The target is a catechol 2,3-dioxygenase-like lactoylglutathione lyase family enzyme from Nonomuraea.

Target sequence: MTLHHVELWVESLEKALPGFTWLFGRLGYTPFQEWEHGRSWRCGQTYIVIEESPAALRVPYDRMRPGLNHLAFHADDVDAMVEEAGAHGWRLMFADRHPHAGGPAHYAAYLENEQGFEVELVGGVRA

Starting minibinder: SLLEALIELALDERAFQRFYSIYPAIKDAMAELQFYITAAEARRRRSGGGSGSGSAREIRRAKRRLRALQALLDFVYEILREAQEQREAAQ

In silico complex, binder last:
Amino acid sequence: MTLHHVELWVESLEKALPGFTWLFGRLGYTPFQEWEHGRSWRCGQTYIVIEESPAALRVPYDRMRPGLNHLAFHADDVDAMVEEAGAHGWRLMFADRHPHAGGPAHYAAYLENEQGFEVELVGGVRA
Amino acid sequence: SLLEALIELALDERAFQRFYSIYPAIKDAMAELQFYITAAEARRRRSGGGSGSGSAREIRRAKRRLRALQALLDFVYEILREAQEQREAAQ
């Protein structure tokens, strides 16, 4: 079994979309839904939603609160994505320990955007 | 107006939560329709069936239903968003 979908609520869809559009497109997700206050991207049977929810409180997202800290994705080309990320509003975290910030056997990049979301791109052993 | 009346009703916390339950239900229905439309269009392209009247009519019907659900979603969004903002301003 896999996840059916995930929803990430943002304060401003307009501000969040460029970075998430790059991210999901680069990870091989395809556009799935679009409506006035949200969009989603699909991979297989799972989709991920970015939305200005009408029920959202008007407070900034804070991944240090109990709840969602980050999402991790399998990525085919971690190095290329890291090089591209800054142009799309994603900055590399833990640069002094990259690509092994998660441990010596773990090849990954940790990215943070202006909305405070963190994503982890987990690669295989690639040159 | 009906919109204003529904906003007034949704100011109550219990009513807000019940009314909010409708919003994700509409989104779930929209997602199911999108899955259907995407798959049906793919099957039609593989069969070369731009002249297949049954499948084309079914796809058009599904798209009309999707647009109707999007309009309903927008209506419900406005009620919930306005009610939430008013409830937040009162705190």

All structures and effects on binding described here are computed predictions, not measurements.

## Mutant 1

The mutation p.Gln70Arg replaces a helix 3 glutamine that grazes target Glu34. Predicted affinity stays about level with the starting design, which is kept. The arginine only brushes target Glu34 and Trp35, and its charge forms no salt bridge.

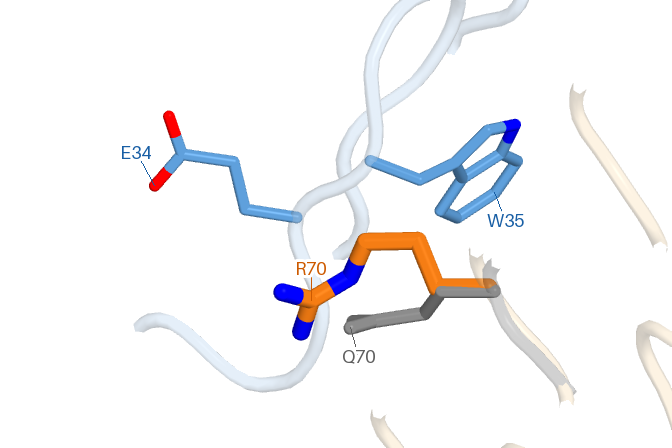
p.Gln70Arg near target Glu34 and Trp35, with the old side chain gray, the new one orange and target residues blue. The close-ups each come from a single predicted structure, whose polar contacts are dashed; the description keeps to bonds found in a majority of the models.

## Mutant 2

In helix 2, p.Ala31Ile enlarges an alanine resting against target Tyr47. Given this mutation, the mutant is expected to bind less well than the starting design. No reliable pose emerges, so crowding by the branched side chain is only a possible explanation.

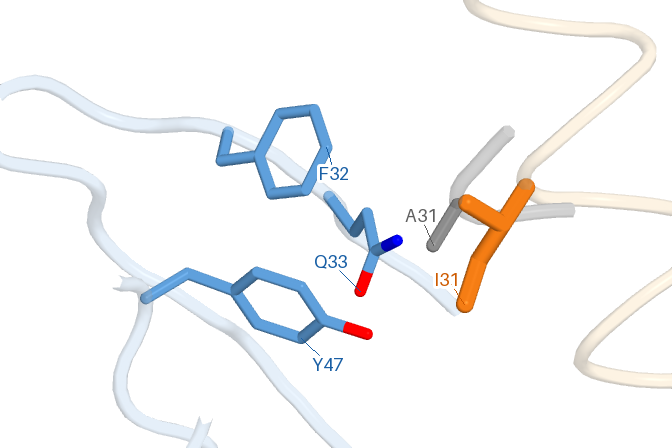
p.Ala31Ile beside target Phe32, Gln33 and Tyr47.

## Mutant 3

In p.Ser1Asp/p.Leu9Arg/p.Tyr23Lys/p.Lys27Arg, the first two positions lack stable target contacts. Binder Tyr23 hydrogen-bonds to target Glu51 and touches Pro54, while binder Lys27 forms salt bridges with target Glu7 and Glu51 and lies against Trp35.

The combination appears strongly detrimental to predicted binding, and the mutant cannot be placed reliably. Disturbing the network around target Glu51 is a plausible cause, though no mutation is isolated.

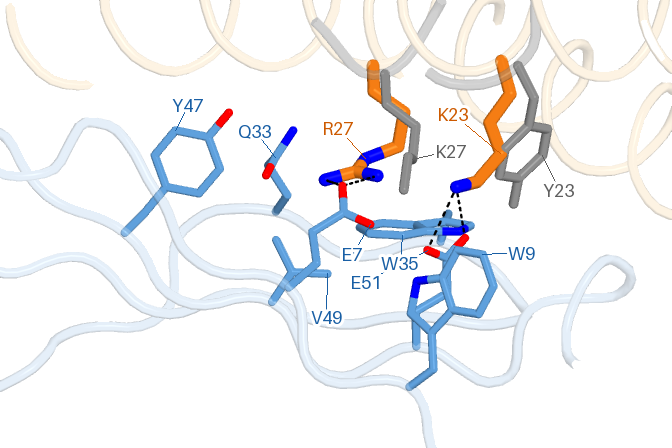
p.Tyr23Lys/p.Lys27Arg near target Glu7, Trp35 and Glu51.

## Mutant 4

With p.Thr38Asp, an acid replaces a helix 2 threonine that just reaches target Arg42. The predicted verdict is an improved binder, now the best design so far. Binder Asp38 forms a salt bridge with that arginine, and binder Phe35 gains contact with target Gln45. Turning a marginal contact into a charge pair probably explains the gain.

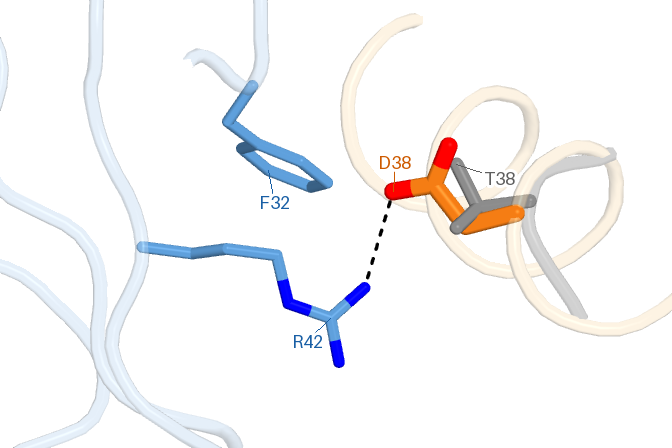
p.Thr38Asp beside target Phe32 and Arg42.

## Mutant 5

In helix 3, p.Tyr77Ser removes a ring lying against target His37 and Pro54. Predicted affinity falls relative to the best design so far. The serine hydrogen-bonds to target His37 and binder Glu88 pairs with target Arg58, but binder Asp74 sits near the like charge of target Glu36. In this background, the new bonds may not repay the lost packing.

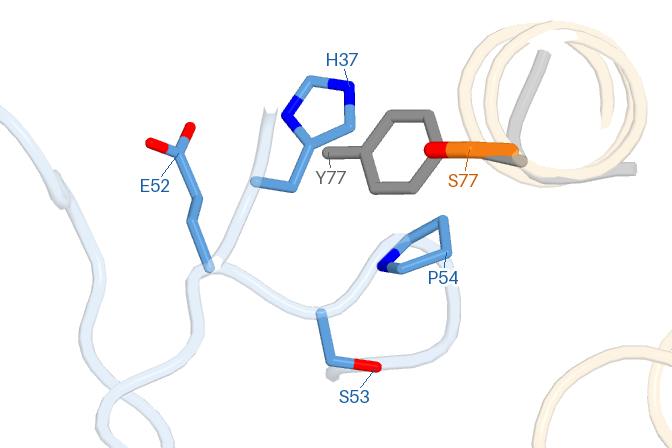
p.Tyr77Ser near target His37 and Pro54.

## Mutant 6

The combination p.Tyr23Ser/p.Pro24Gln/p.Tyr36Phe/p.Tyr77Ser trims binder Tyr23 and Tyr77, which between them contact target His37, Glu51 and Pro54. The other positions have no lasting target partner. Given these mutations, the mutant is expected to bind about as well as the best design so far, and it is not adopted.

Of the new residues, only Ser77 keeps a steady contact, with target Pro54. The contacts do not explain why the losses are tolerated.

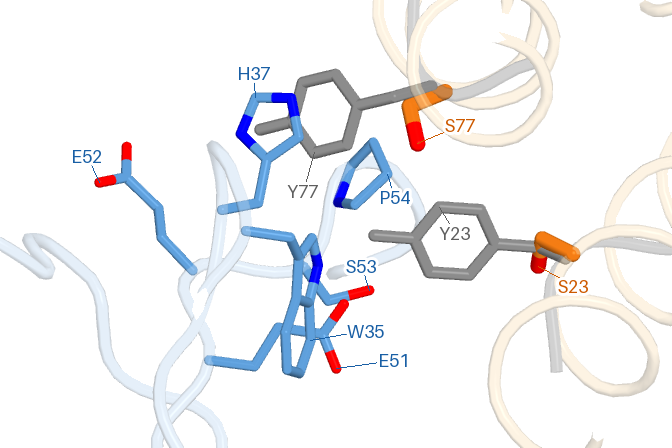
p.Tyr23Ser/p.Tyr77Ser near target Trp35, His37, Glu51 and Pro54.

## Mutant 7

In helix 2, p.Phe16Thr shrinks a residue that leans on target Ala55. The mutation appears inconsequential for predicted binding and is left behind. The threonine loses that contact, and binder Gln84 loses its bond to the same alanine's backbone. A salt bridge gained between binder Glu88 and target Arg58 may compensate.

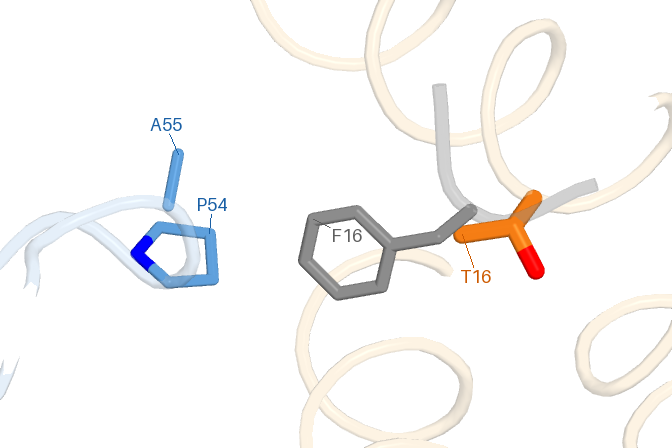
p.Phe16Thr beside target Pro54 and Ala55.

## Mutant 8

Among the residues replaced in p.Leu6Phe/p.Ala39Asp/p.Ala68Arg/p.Tyr77Ser, only Tyr77 consistently meets the target, at His37 and Pro54. The computed verdict is an impaired binder relative to the best design so far. The serine merely skims those residues, the other new side chains find no partner, and binder Gln84 loses its bond to target Ala55. The decline resembles that of p.Tyr77Ser alone, although the other mutations may contribute.

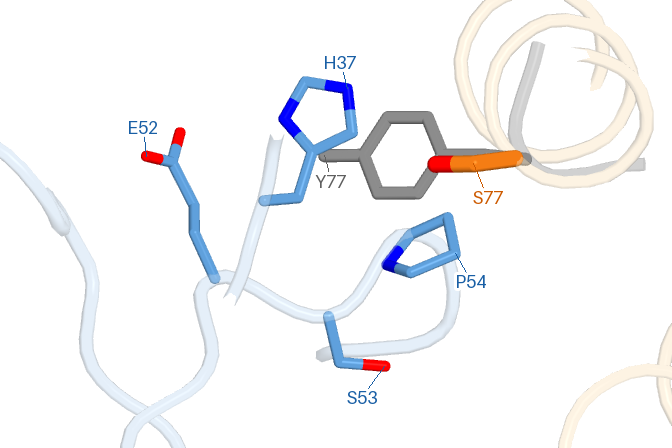
p.Tyr77Ser with target His37, Glu52, Ser53 and Pro54.

## Mutant 9

In helix 3, p.Glu85Asp shortens an acid that hardly touches target Arg58. Predicted affinity improves over the best design so far, so Asp85 is carried forward with Asp38. The new aspartate forms a salt bridge with target Arg58. Binder Arg81 also settles against that arginine, and binder Gln84 against target Ala55. The shorter, less flexible side chain probably positions the same charge better.

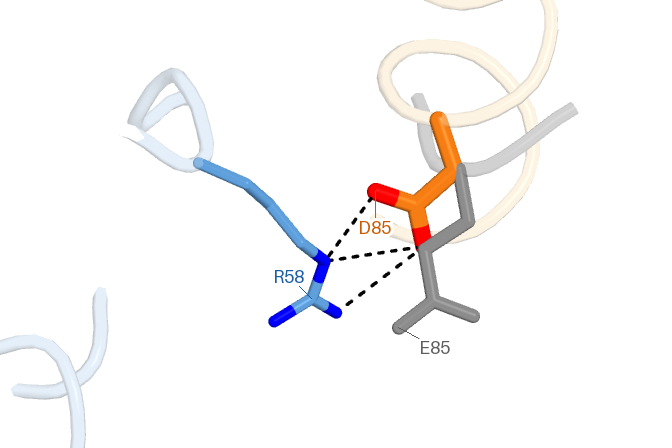
p.Glu85Asp beside target Arg58.

## Mutant 10

With p.Tyr77Thr, a small branched residue replaces the ring against target His37 and Pro54. Given this mutation, the mutant is expected to fall far short of the best design so far in binding.

The threonine keeps both contacts, but binder Arg81 shifts to target His37 and gives up its hydrogen bonds to the target backbone at Ser53, Pro54 and Ala56. The damage therefore seems indirect, arising one helical turn away.

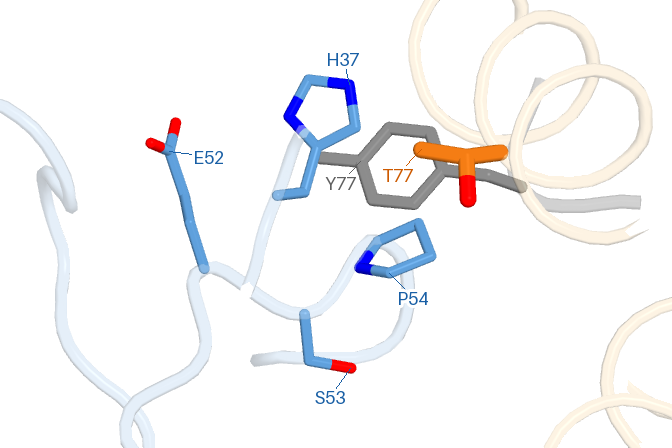
p.Tyr77Thr near target His37, Ser53 and Pro54.

## Mutant 11

The set p.Phe16Tyr/p.Asp38Leu/p.Gln70Met/p.Arg81Lys alters residues that respectively touch target Ala55, pair with target Arg42, bond to the backbone of target Glu34, and grip the target loop at Ser53, Pro54 and Ala56.

It appears severely detrimental to modelled binding, and no dependable pose is found. Leucine cannot form a salt bridge and lysine lacks arginine's broad hydrogen-bonding group, but the blame cannot be apportioned.

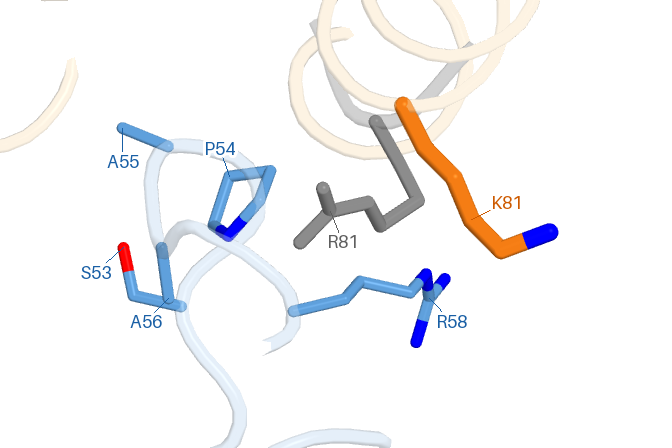
p.Arg81Lys, laid onto the earlier design's pose, near target Ser53, Pro54, Ala56 and Arg58.

## Mutant 12

In p.Pro24Leu/p.Ser47Thr/p.Tyr77Ser/p.Glu88Gln, the first two positions lack persistent target contacts. Binder Tyr77 meets target His37 and Pro54, while binder Glu88 touches target Leu57 and bonds to the backbone of target Arg58. The predicted verdict is an improved binder, and the whole set enters the best design so far.

Binder Ser77 still touches target Pro54, Gln88 preserves the glutamate's contacts, and Leu24 and Thr47 gain none. Binder Tyr23 adds a hydrogen bond to target Trp35 and packing against Glu51, while binder Lys27, Met30 and Gln84 lose some packing. A subtle resettling may be responsible, with no single mutation earning the credit.

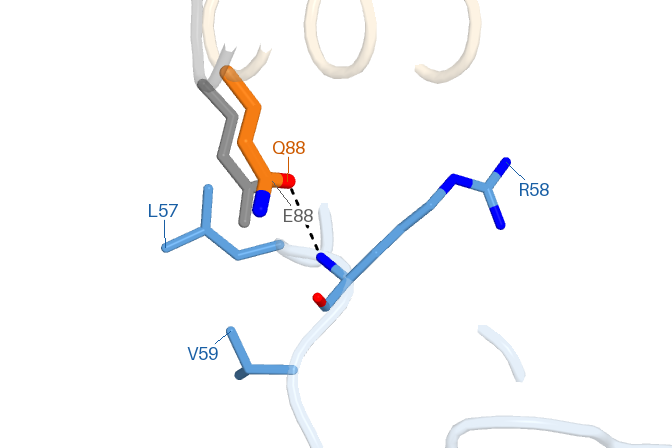
p.Glu88Gln beside target Leu57, Arg58 and Val59.

## Mutant 13

The mutation p.Asp38Glu lengthens the acid paired with target Arg42. Predicted affinity is essentially retained, and the best design so far keeps Asp38. The glutamate preserves the salt bridge and adds contact with target Phe32, suggesting that charge matters more than length here.

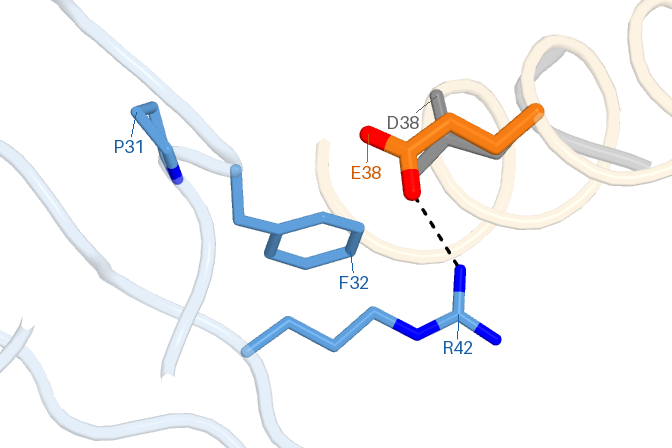
p.Asp38Glu near target Pro31, Phe32 and Arg42.

## Mutant 14

With p.Thr47Ser, a helix 2 position without stable target contact returns to its original residue. Given this reversion, the mutant is expected to roughly equal the best design so far in binding, and Thr47 stays. Serine finds no partner either, so this position probably contributes little to the gain in mutant 12.

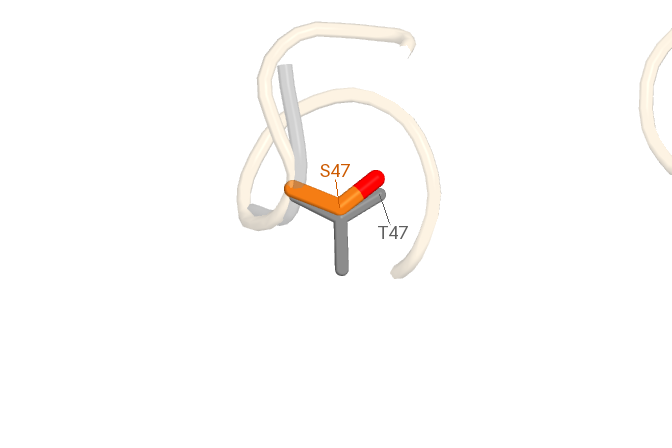
p.Thr47Ser, with no target residue close enough to draw.

## Mutant 15

In helix 2, p.Gln34Val replaces a glutamine lying along target Phe32 and Gln33. The mutation appears detrimental to predicted binding. Valine keeps only the phenylalanine contact, probably because it is too short to span both residues.

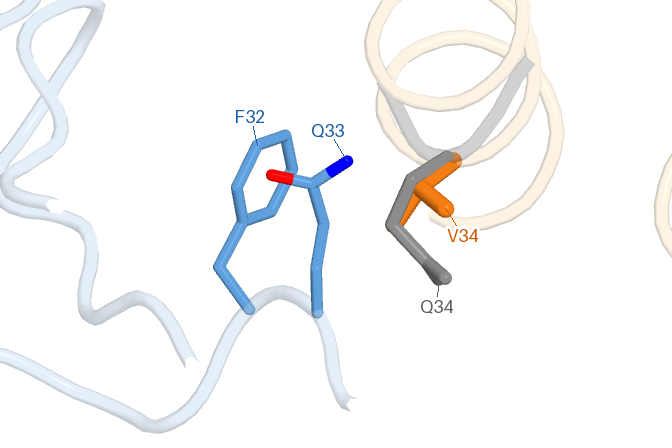
p.Gln34Val beside target Phe32 and Gln33.

## Mutant 16

The combination p.Ala31Glu/p.Asp38Ile/p.Gln70Phe/p.Arg81Glu changes the respective partners of target Tyr47, Arg42, Glu34 and the loop around Pro54. The computed verdict is a greatly impaired binder compared with the best design so far.

Binder Glu31 hydrogen-bonds to target His4 and Tyr47, and binder Phe70 rests on target Trp35. However, binder Ile38 forms no salt bridge, and positions 70 and 81 lose their former bonds to the target backbone. Together these losses probably outweigh the gains.

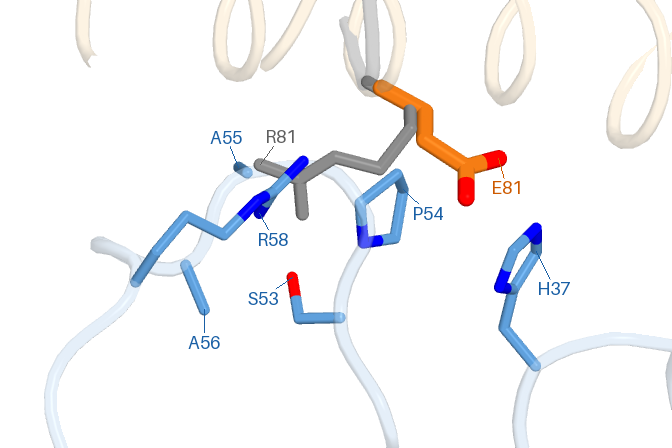
p.Arg81Glu near target Ser53, Pro54, Ala56 and Arg58.

## Mutant 17

The mutation p.Arg81Asp reverses the charge of a residue that bonds to the backbone of target Ser53, Pro54 and Ala56 while lying near the positive target Arg58. Predicted affinity diminishes versus the best design so far. The aspartate forms a salt bridge with target Arg58 but loses those backbone bonds, which seem to be worth more than the charge match.

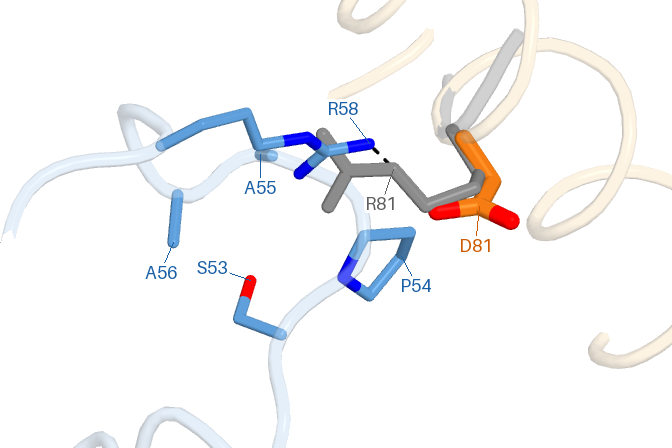
p.Arg81Asp beside target Ser53, Pro54, Ala56 and Arg58.

## What the predictions favor

The best design overall is mutant 12, which carries p.Pro24Leu/p.Thr38Asp/p.Ser47Thr/p.Tyr77Ser/p.Glu85Asp/p.Glu88Gln and is predicted to bind far better than the start.

Final sequence: SLLEALIELALDERAFQRFYSIYLAIKDAMAELQFYIDAAEARRRRTGGGSGSGSAREIRRAKRRLRALQALLDFVSEILREAQDQRQAAQ

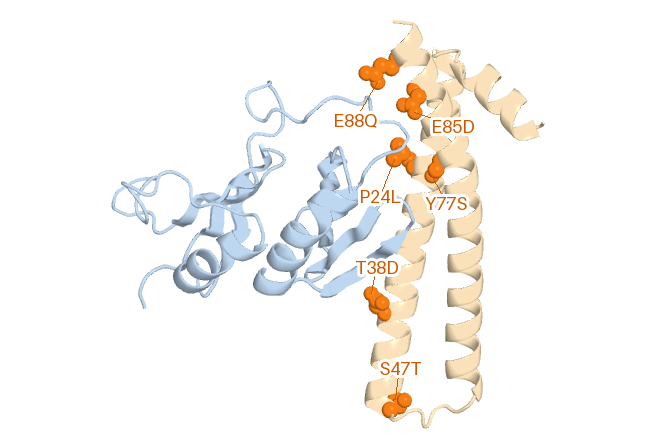
The final complex, with the target pale blue, the binder pale orange and side chains that differ from the start as orange spheres.

On binder helix 2, the predictions favor an acid of either length at position 38, facing target Arg42. They prefer alanine to isoleucine at 31 and glutamine to valine at 34. Binder Tyr23 and Lys27 engage the target's Glu7, Trp35 and Glu51 patch, and binder Tyr20 and Phe35 supply aromatic packing, although none of these is tested alone.

On helix 3, they favor aspartate at 85 to pair with target Arg58, and arginine at 81 to hold the backbone of the target loop around Pro54. Position 77 depends on context: serine is unfavorable alone yet present in the best design, while threonine is strongly disfavored. Above all, the predictions argue against giving up the backbone hydrogen bonds made by binder Arg81, whether by replacing it or by disturbing it through a neighbor.